User: The target is an archaeal HTH domain-containing protein.

Target sequence: MRTKQHKDMKKLVENMLSGSIPENAMIFLNADDIPEVFTKQRLALIRKIHEGHPESIQALADALGRKKQAVHRDLKLLLGHNVVGLEKKGREVVPTVTKEYIYVPLMT

Starting minibinder: MKKTIRFRVKNPENGLLEVIVEVDGKEVFVFFLLYPPKNAKEAVKLVIKNFLKLPEDVEIYNLEGEGDEVEEEIELELE

Structure prediction before any mutation:
């Protein structure tokens, strides 16, 4: 059984959250899982997309100084986590970013 | 009743900017920003804007990067 003080705190915390979680937010139930997705190289990659708006995967690879195949592999992993998008524009595939925030709920 | 809300901003080794929200010394939310803003004050503002409902009279002071804290005393309603 939970004390009244604990129930009051849990209710307070729930009331502090705005309505729905924003679409550009990811939720991790375990913060230890974050580094498995967001390595130093993958963070640099998504930040280059966000800042530089590369017009193709090759342009992104050139900007990063990385081989296209390695960049494509990272993009596929991030796409699977819905962190980036790949848009076909003409003959090119243009990477985009779709997430900006990570939320880790601490009270359940 | 009155509760103390504190924001702490940390820049951990992996480069993800971390915003920790504490109520009466207890960590209740953790947010990470993939695209860090220019300073810790802006990071806290983004978290409040996108995730939190706070009373209009809450003010945020003296925020800096890692280790900086804002301490605000607000009255929170219980339901």
């Amino acid at each position: 059984m939970r004390t009244k003080q604990h129930k009051d705190m849990k209710k307070l915390v729930e009331n502090m959250l705005s309505g729905s979680i924003p679409e550009n937010a990811m939720i991790f139930l375990n913060a230890d899982d974050i580094p498995e997705v967001f390595t130093k190289q993958r963070l640099a990659l998504i930040r280059k997309i966000h800042e530089g708006h590369p017009e193709s995967i090759q342009a992104l690879a050139d900007a990063l100084g990385r081989k296209k195949q390695a960049v494509h592999r990272d993009l596929k992993l991030l796409l699977g986590h819905n962190v980036v998008g790949l848009e076909k524009k003409g003959r090119e595939v243009v990477p985009t970013v779709t997430k900006e925030y990570i939320y880790v709920p601490l009270m359940t | 009743m009155k509760k103390t809300i504190r924001f702490r901003v940390k820049n951990p080794e992996n480069g993800l900017l971390e915003v920790i929200v504490e109520v009466d010394g207890k960590e209740v939310f953790v947010f990470f920003l993939l695209y860090p803003p220019k300073n810790a004050k802006e990071a806290v503002k983004l978290v409040i804007k996108n995730f939190l409902k706070l009373p209009e009279d809450v003010e945020i002071y003296n925020l800096e990067g890692e280790g900086d804290e804002v301490e605000e005393e607000i009255e929170l309603e219980l339901e």

All structures and binding effects here are model predictions, not experimental findings.

The first mutant changes the binder with L33V, F51V and L76A. L33 on strand 3 touches target Y101, while L76 on strand 4 grazes target L12 and M16. F51 in the helix contacts target I21, P22, A25 and Y101 and hydrogen-bonds to S18 through its backbone. What happens?

Expert: Predicted affinity falls sharply. The binder shifts, V33 and V51 touch only target Y101, and A76 meets target M9. Valine is probably too short to cover the patch under F51, though all three mutations remove bulk.

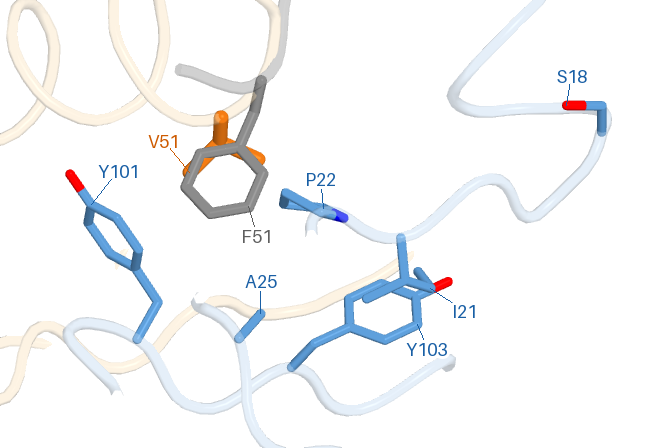
F51V near target I21, P22, A25 and Y101, with the old side chain gray, the new one orange and target residues blue. The close-ups each come from a single predicted structure, whose polar contacts are dashed; the description keeps to bonds found in a majority of the models.

User: What about L34Y, K53T and E79Q? L34, just after strand 3, nestles among target F38, I46, K99, E100 and I102, with backbone hydrogen bonds to R47 and E100. Loop residue K53 contacts target M16, L17 and S18, and terminal E79 has no steady partner.

Expert: Computed binding goes down steeply, and no reliable bound arrangement emerges. Tyrosine may be too bulky for the leucine's site, although K53T could contribute.

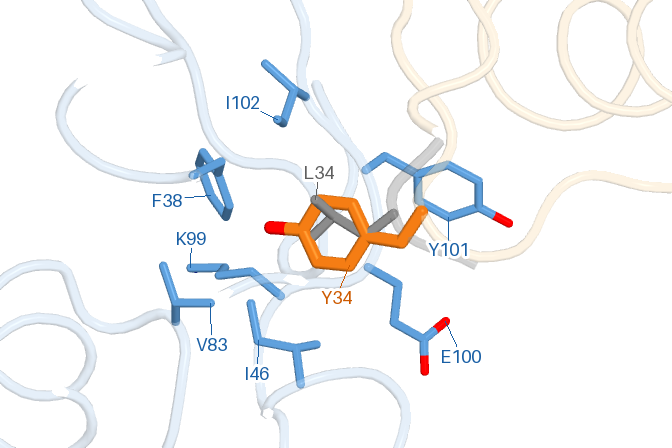
L34Y among target F38, I46, K99, E100 and I102.

User: Next come F32S, L46F and L76M. F32 on strand 3 lies against target I34, I102 and V104, pairing backbones with I102. Binder L46 in the helix brushes target Y101, and L76 grazes target L12 and M16.

Expert: These are predicted to impair binding severely, leaving the binder's placement uncertain. Small, polar serine likely leaves the hydrophobic patch under F32 uncovered.

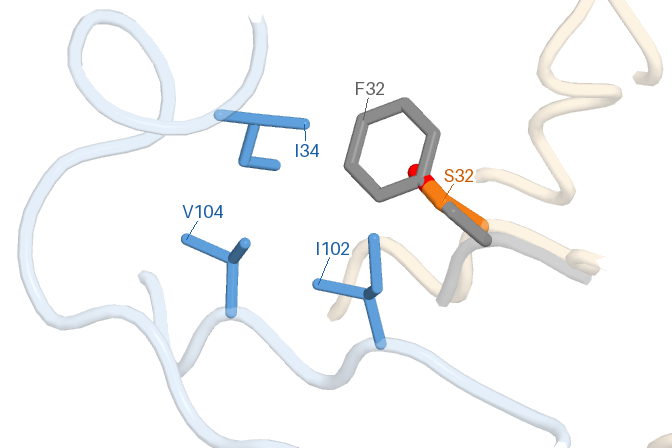
F32S beside target I34, I102 and V104.

User: How do V28T, L34V and L52Q fare? V28 on strand 3 touches target V13 and M107, L34 occupies the site by target F38, and L52 in the helix skims target M16, L17 and S18.

Expert: Predicted affinity drops a long way, and the complex cannot be modelled reliably. Valine may underfill the L34 site, while the other mutations put polar groups near hydrophobic surface.

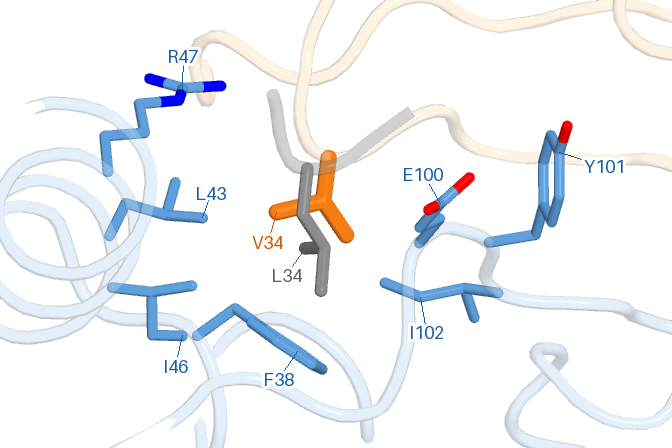
L34V near target F38, L43, I46 and I102.

User: And V30I, L33V and P36Q? V30 on strand 3 pairs backbones with target V104 and touches L106. Binder L33 rests on target Y101, and loop residue P36 on target R47.

Expert: The mutant is expected to reduce affinity. I30 and V33 keep their partners, but Q36 hardly reaches target R47. Binder L34 loses target I46 and binder Y35 loses target R47, suggesting that the loop loosens without its rigid proline.

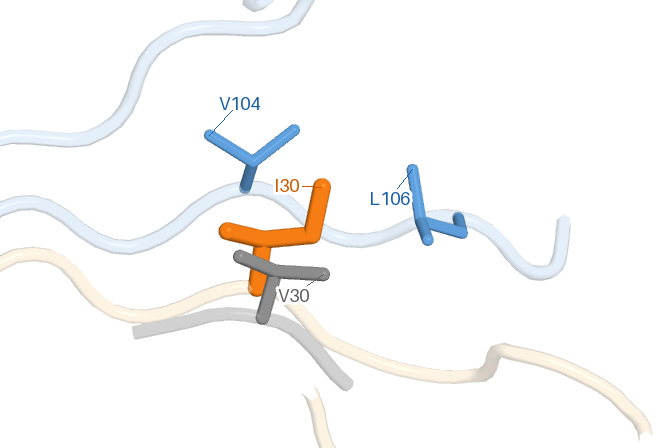
V30I next to target V104 and L106.

User: Consider F29I, F32P and L52H. F29 on strand 3 touches target V13, M16, L17 and Y103, F32 pairs with target I102, and L52 skims target M16 to S18.

Expert: Computed binding goes down heavily, with no dependable placement. Proline lacks the backbone NH used in strand pairing, making F32P a likely cause, though F29I also removes a broad ring.

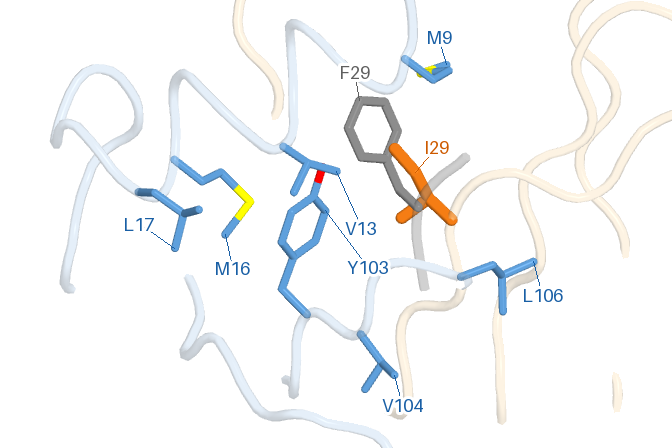
F29I near target V13, M16, L17 and Y103.

User: What of L16F, E27R and F32H? Binder L16, in a loop, touches target L43. E27 on strand 3 brushes target L106, and F32 covers target I34, I102 and V104.

Expert: A large fall in affinity is predicted. F16 spreads onto target I34, F38 and I102, and R27 still brushes target L106. H32 keeps the backbone pairing but loses target V104. Histidine may be too small and polar here, or F16 may crowd it.

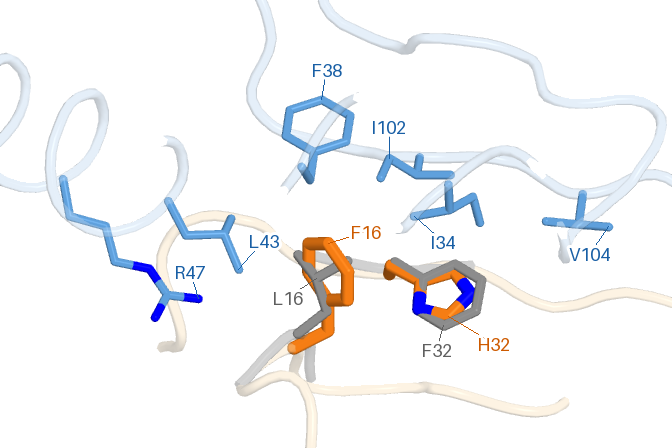
F32H and L16F near target I34, F38, L43, I102 and V104.

User: Now take K3V, F31I and F32Y. K3 on strand 1 touches target L12, F31 on strand 3 touches target Y103, and F32 covers the patch by target V104.

Expert: Predicted affinity rises, and this mutant becomes the parent sequence. V3 and Y32 keep their partners, while I31 touches both target Y101 and Y103. Binder V28 gains backbone bonds to target L106 and M107, although F51 loses its backbone pairing with target S18. Strand-favoring valine and isoleucine may steady the sheet, but no single mutation can be credited.

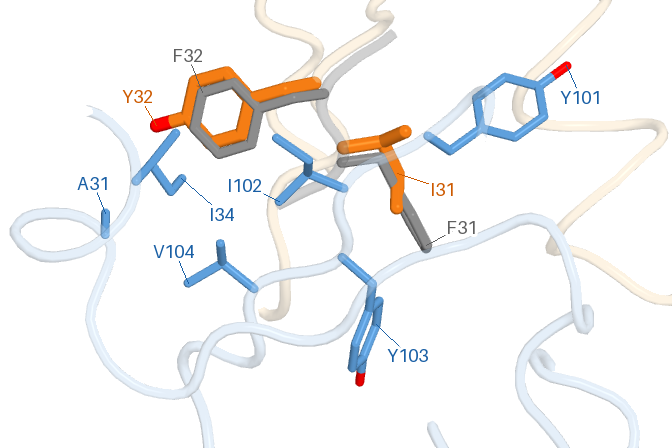
F32Y and F31I beside target I34, Y101, I102, Y103 and V104.

User: What do L16E, Y32D and F51D do to this parent? L16 touches target L43, Y32 covers target I34, I102 and V104, and F51 now contacts target P22, A25, Y101 and Y103.

Expert: They are expected to reduce affinity greatly, and no trustworthy complex forms in the model. Each puts a negative charge on largely nonpolar surface, where shedding water is probably costly.

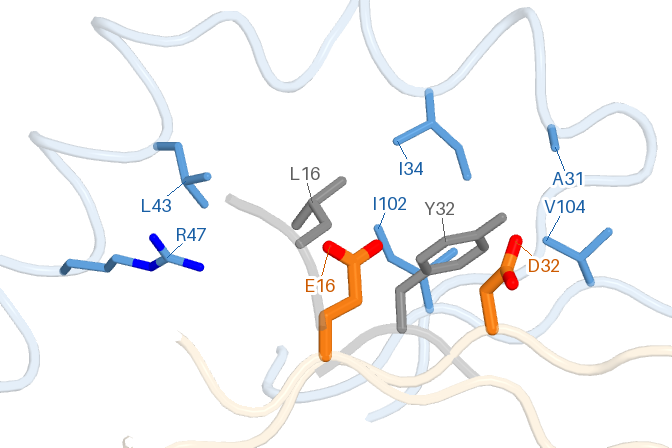
Y32D and L16E laid onto the parent's pose, near target I34, L43, R47 and I102.

User: How about V23L, V30I and L33F? V23 on strand 2 touches target M9, V30 contacts target V104 and L106, and L33 rests on target Y101.

Expert: Computed binding is essentially unchanged, so the parent sequence stays. I30 and F33 keep their partners, while L23 leaves target M9 and only grazes V13. These hydrophobic swaps seem tolerated, unless gains and losses cancel.

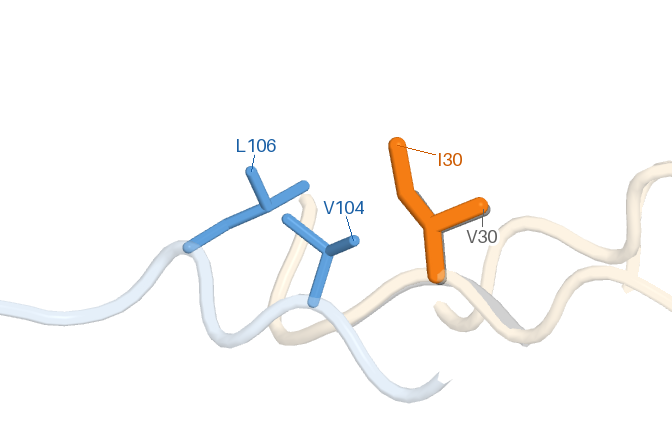
V30I alongside target V104 and L106.

User: Next are F29Y, L34Q and L46F. F29 touches target V13, L17 and Y103, L34 sits between target F38, I46 and I102, and binder L46 brushes target Y101.

Expert: Predicted affinity plunges, and the binding geometry is unresolved. Both glutamine's amide and tyrosine's hydroxyl may be poorly accommodated among hydrophobic neighbors.

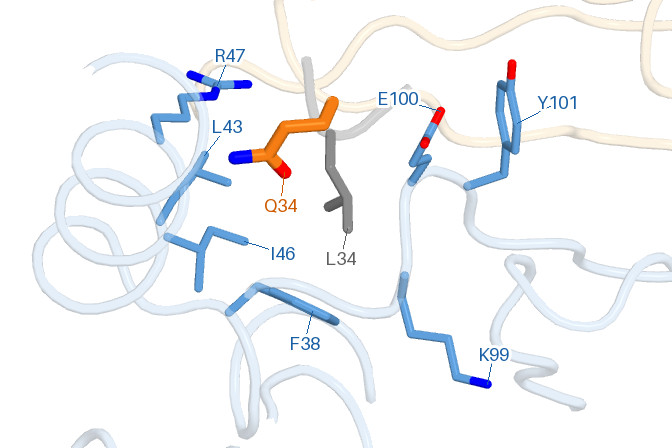
L34Q laid onto the parent's pose, near target F38, L43, I46 and R47.

User: What follows from V30F, Y32F and L34Y? V30 and Y32 pair with target V104 and I102 respectively, and L34 bonds to the backbone of target E100.

Expert: The combination is predicted to impair binding badly. F30 and F32 keep their contacts, but the binder shifts and Y34 loses the E100 bond. Binder Y35 loses target V97 and its hydrogen bond to K99. Since the starting design accommodates F32, the bulk of Y34 is a likelier cause, with F30 possibly contributing.

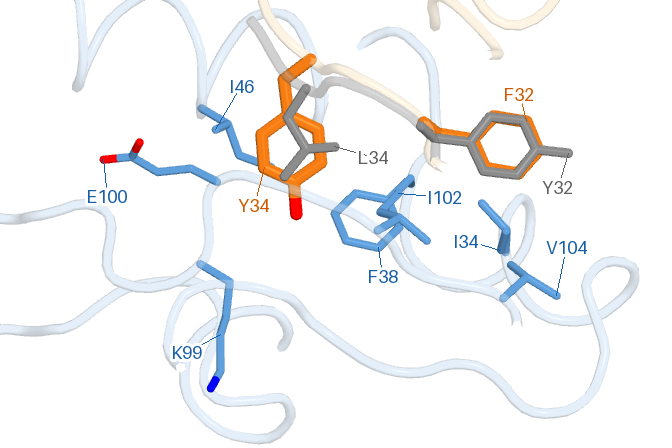
L34Y and Y32F near target I34, F38, I46, E100 and I102.

User: And I31L, Y32I and Y35L? I31 touches target Y101 and Y103, and Y32 covers target I34, I102 and V104. Loop residue Y35 contacts target I46, R47, H50, V97 and E100 and hydrogen-bonds to the K99 backbone.

Expert: Computed binding goes far down. L31 keeps only target Y103 and I32 only target I102, while L35 loses target I46, V97 and the K99 bond. The aliphatic replacements apparently lack tyrosine's reach, and leucine has no hydroxyl to offer.

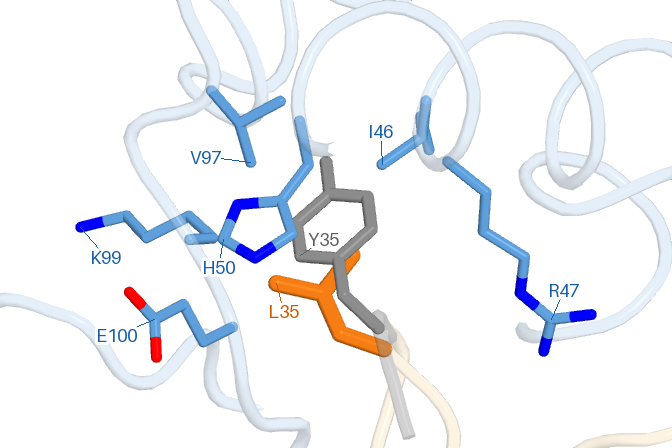
Y35L among target I46, R47, H50, V97 and K99.

User: Then there are L34F, F51L and K53Q. L34 fills the site by target F38, F51 lies on target P22, A25, Y101 and Y103, and K53 makes a backbone bond with target M16.

Expert: Expected affinity is much lower, with no credible docked structure. Hydrophobicity alone seems insufficient: a ring may crowd position 34, while leucine may cover too little at 51.

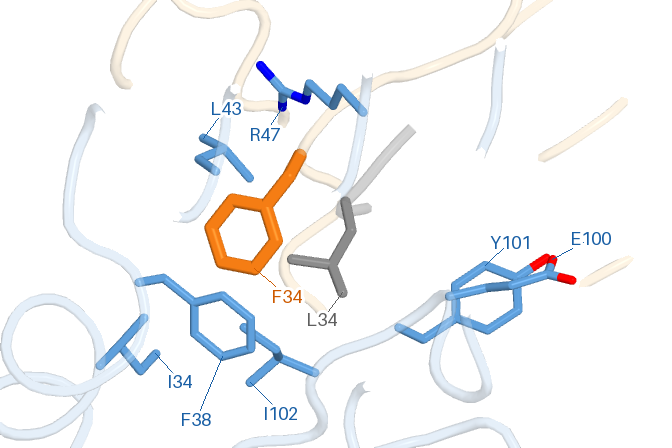
L34F laid onto the parent's pose, near target F38, L43, E100 and I102.

User: What about L16S, Y32K and F51D? L16 touches target L43, Y32 the patch around target I102, and F51 the patch by target P22 and A25.

Expert: Predicted affinity again falls sharply, and the model cannot settle on a placement. Lysine at 32 accompanies a loss just as aspartate does, suggesting that lost hydrophobic contact matters more than the sign of the charge.

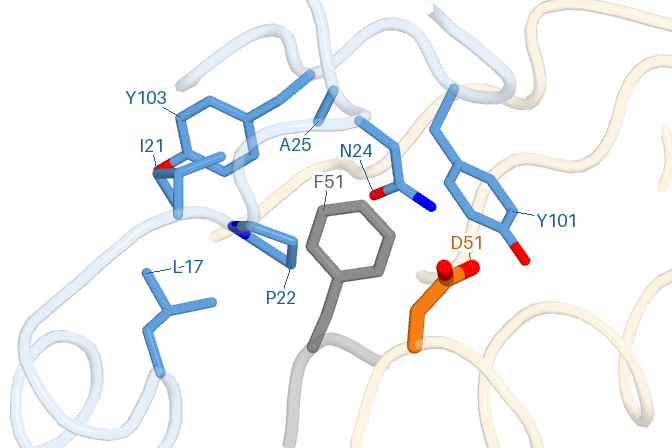
F51D laid onto the parent's pose, near target P22, A25, Y101 and Y103.

User: How do L33F, E72F and L78V compare? L33 rests on target Y101. On strand 4, E72 has no steady partner and L78 touches target L12.

Expert: They are predicted to improve binding, making this the new parent sequence. F33 and V78 keep their partners, and F72 makes no lasting target contact, so the contacts do not explain the gain. Phenylalanine may suit target Y101, but L33F also appears in the neutral mutant, so the strand 4 mutations may matter.

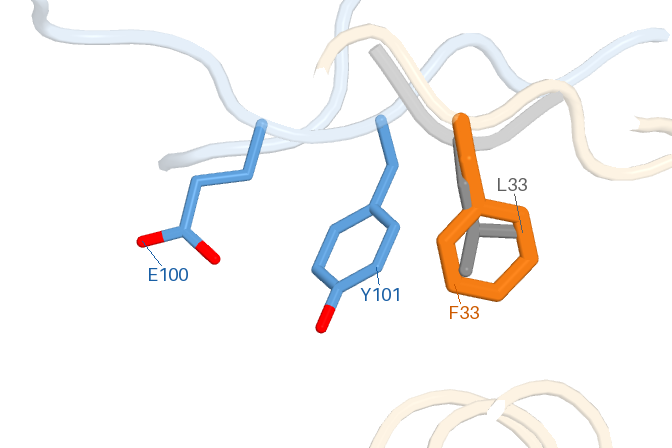
L33F beside target E100 and Y101.

User: What happens with E27S, V28M and F51E? E27 brushes target L106 and M107. V28 touches target V13 and M107 and pairs backbones with L106 and M107, while F51 covers target P22, A25, Y101 and Y103.

Expert: Computed binding goes down. S27 stays peripheral, and M28 loses target V13 and the M107 backbone bond. E51 hydrogen-bonds to target Y101 but loses A25. That bond probably cannot make up for the missing ring and weaker strand pairing.

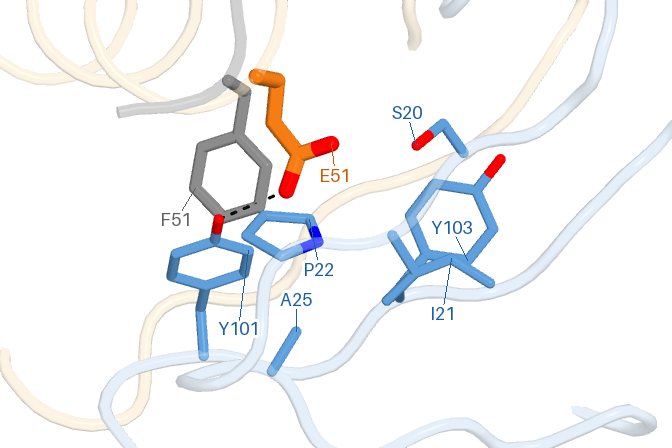
F51E near target P22, A25, Y101 and Y103.

User: Which design is best overall, and what does this target want?

Expert: The best carries K3V, F31I, F32Y, L33F, E72F and L78V. Its predicted binding is far better than the starting design's, with a confidently modelled interface.

Final sequence: MKVTIRFRVKNPENGLLEVIVEVDGKEVFVIYFLYPPKNAKEAVKLVIKNFLKLPEDVEIYNLEGEGDEVEFEIELEVE

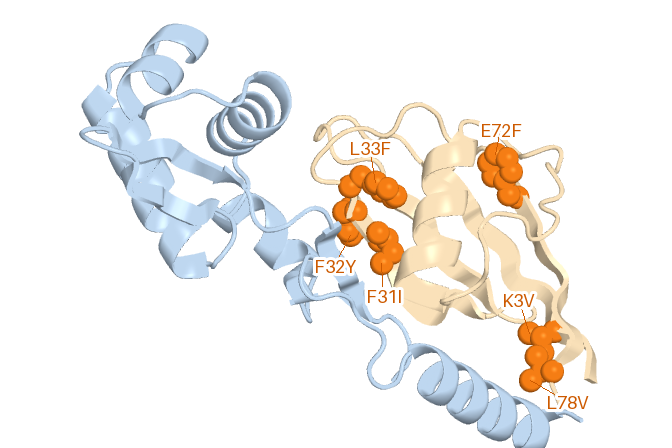
The final complex, with the target pale blue, the binder pale orange and side chains that differ from the start as orange spheres.

The predictions favor a binder strand that pairs with target I102 to M107 through positions 28, 30 and 32. Along it, they favor valine at 28, phenylalanine at 29, valine or isoleucine at 30, isoleucine at 31, tyrosine or phenylalanine at 32, and phenylalanine or leucine at 33.

Beyond the strand, they favor binder L34 between target F38, I46 and I102, with binder Y35 reaching the target K99 backbone and proline following it. Binder F51 covers target P22, A25, Y101 and Y103, and binder L16 meets target L43.

Because the mutations come in groups, individual preferences remain inferences. The predictions argue against charged or small polar residues on these hydrophobic patches, proline within the paired strand, loss of the rings at 32, 35 and 51, and larger, smaller or more polar replacements for L34.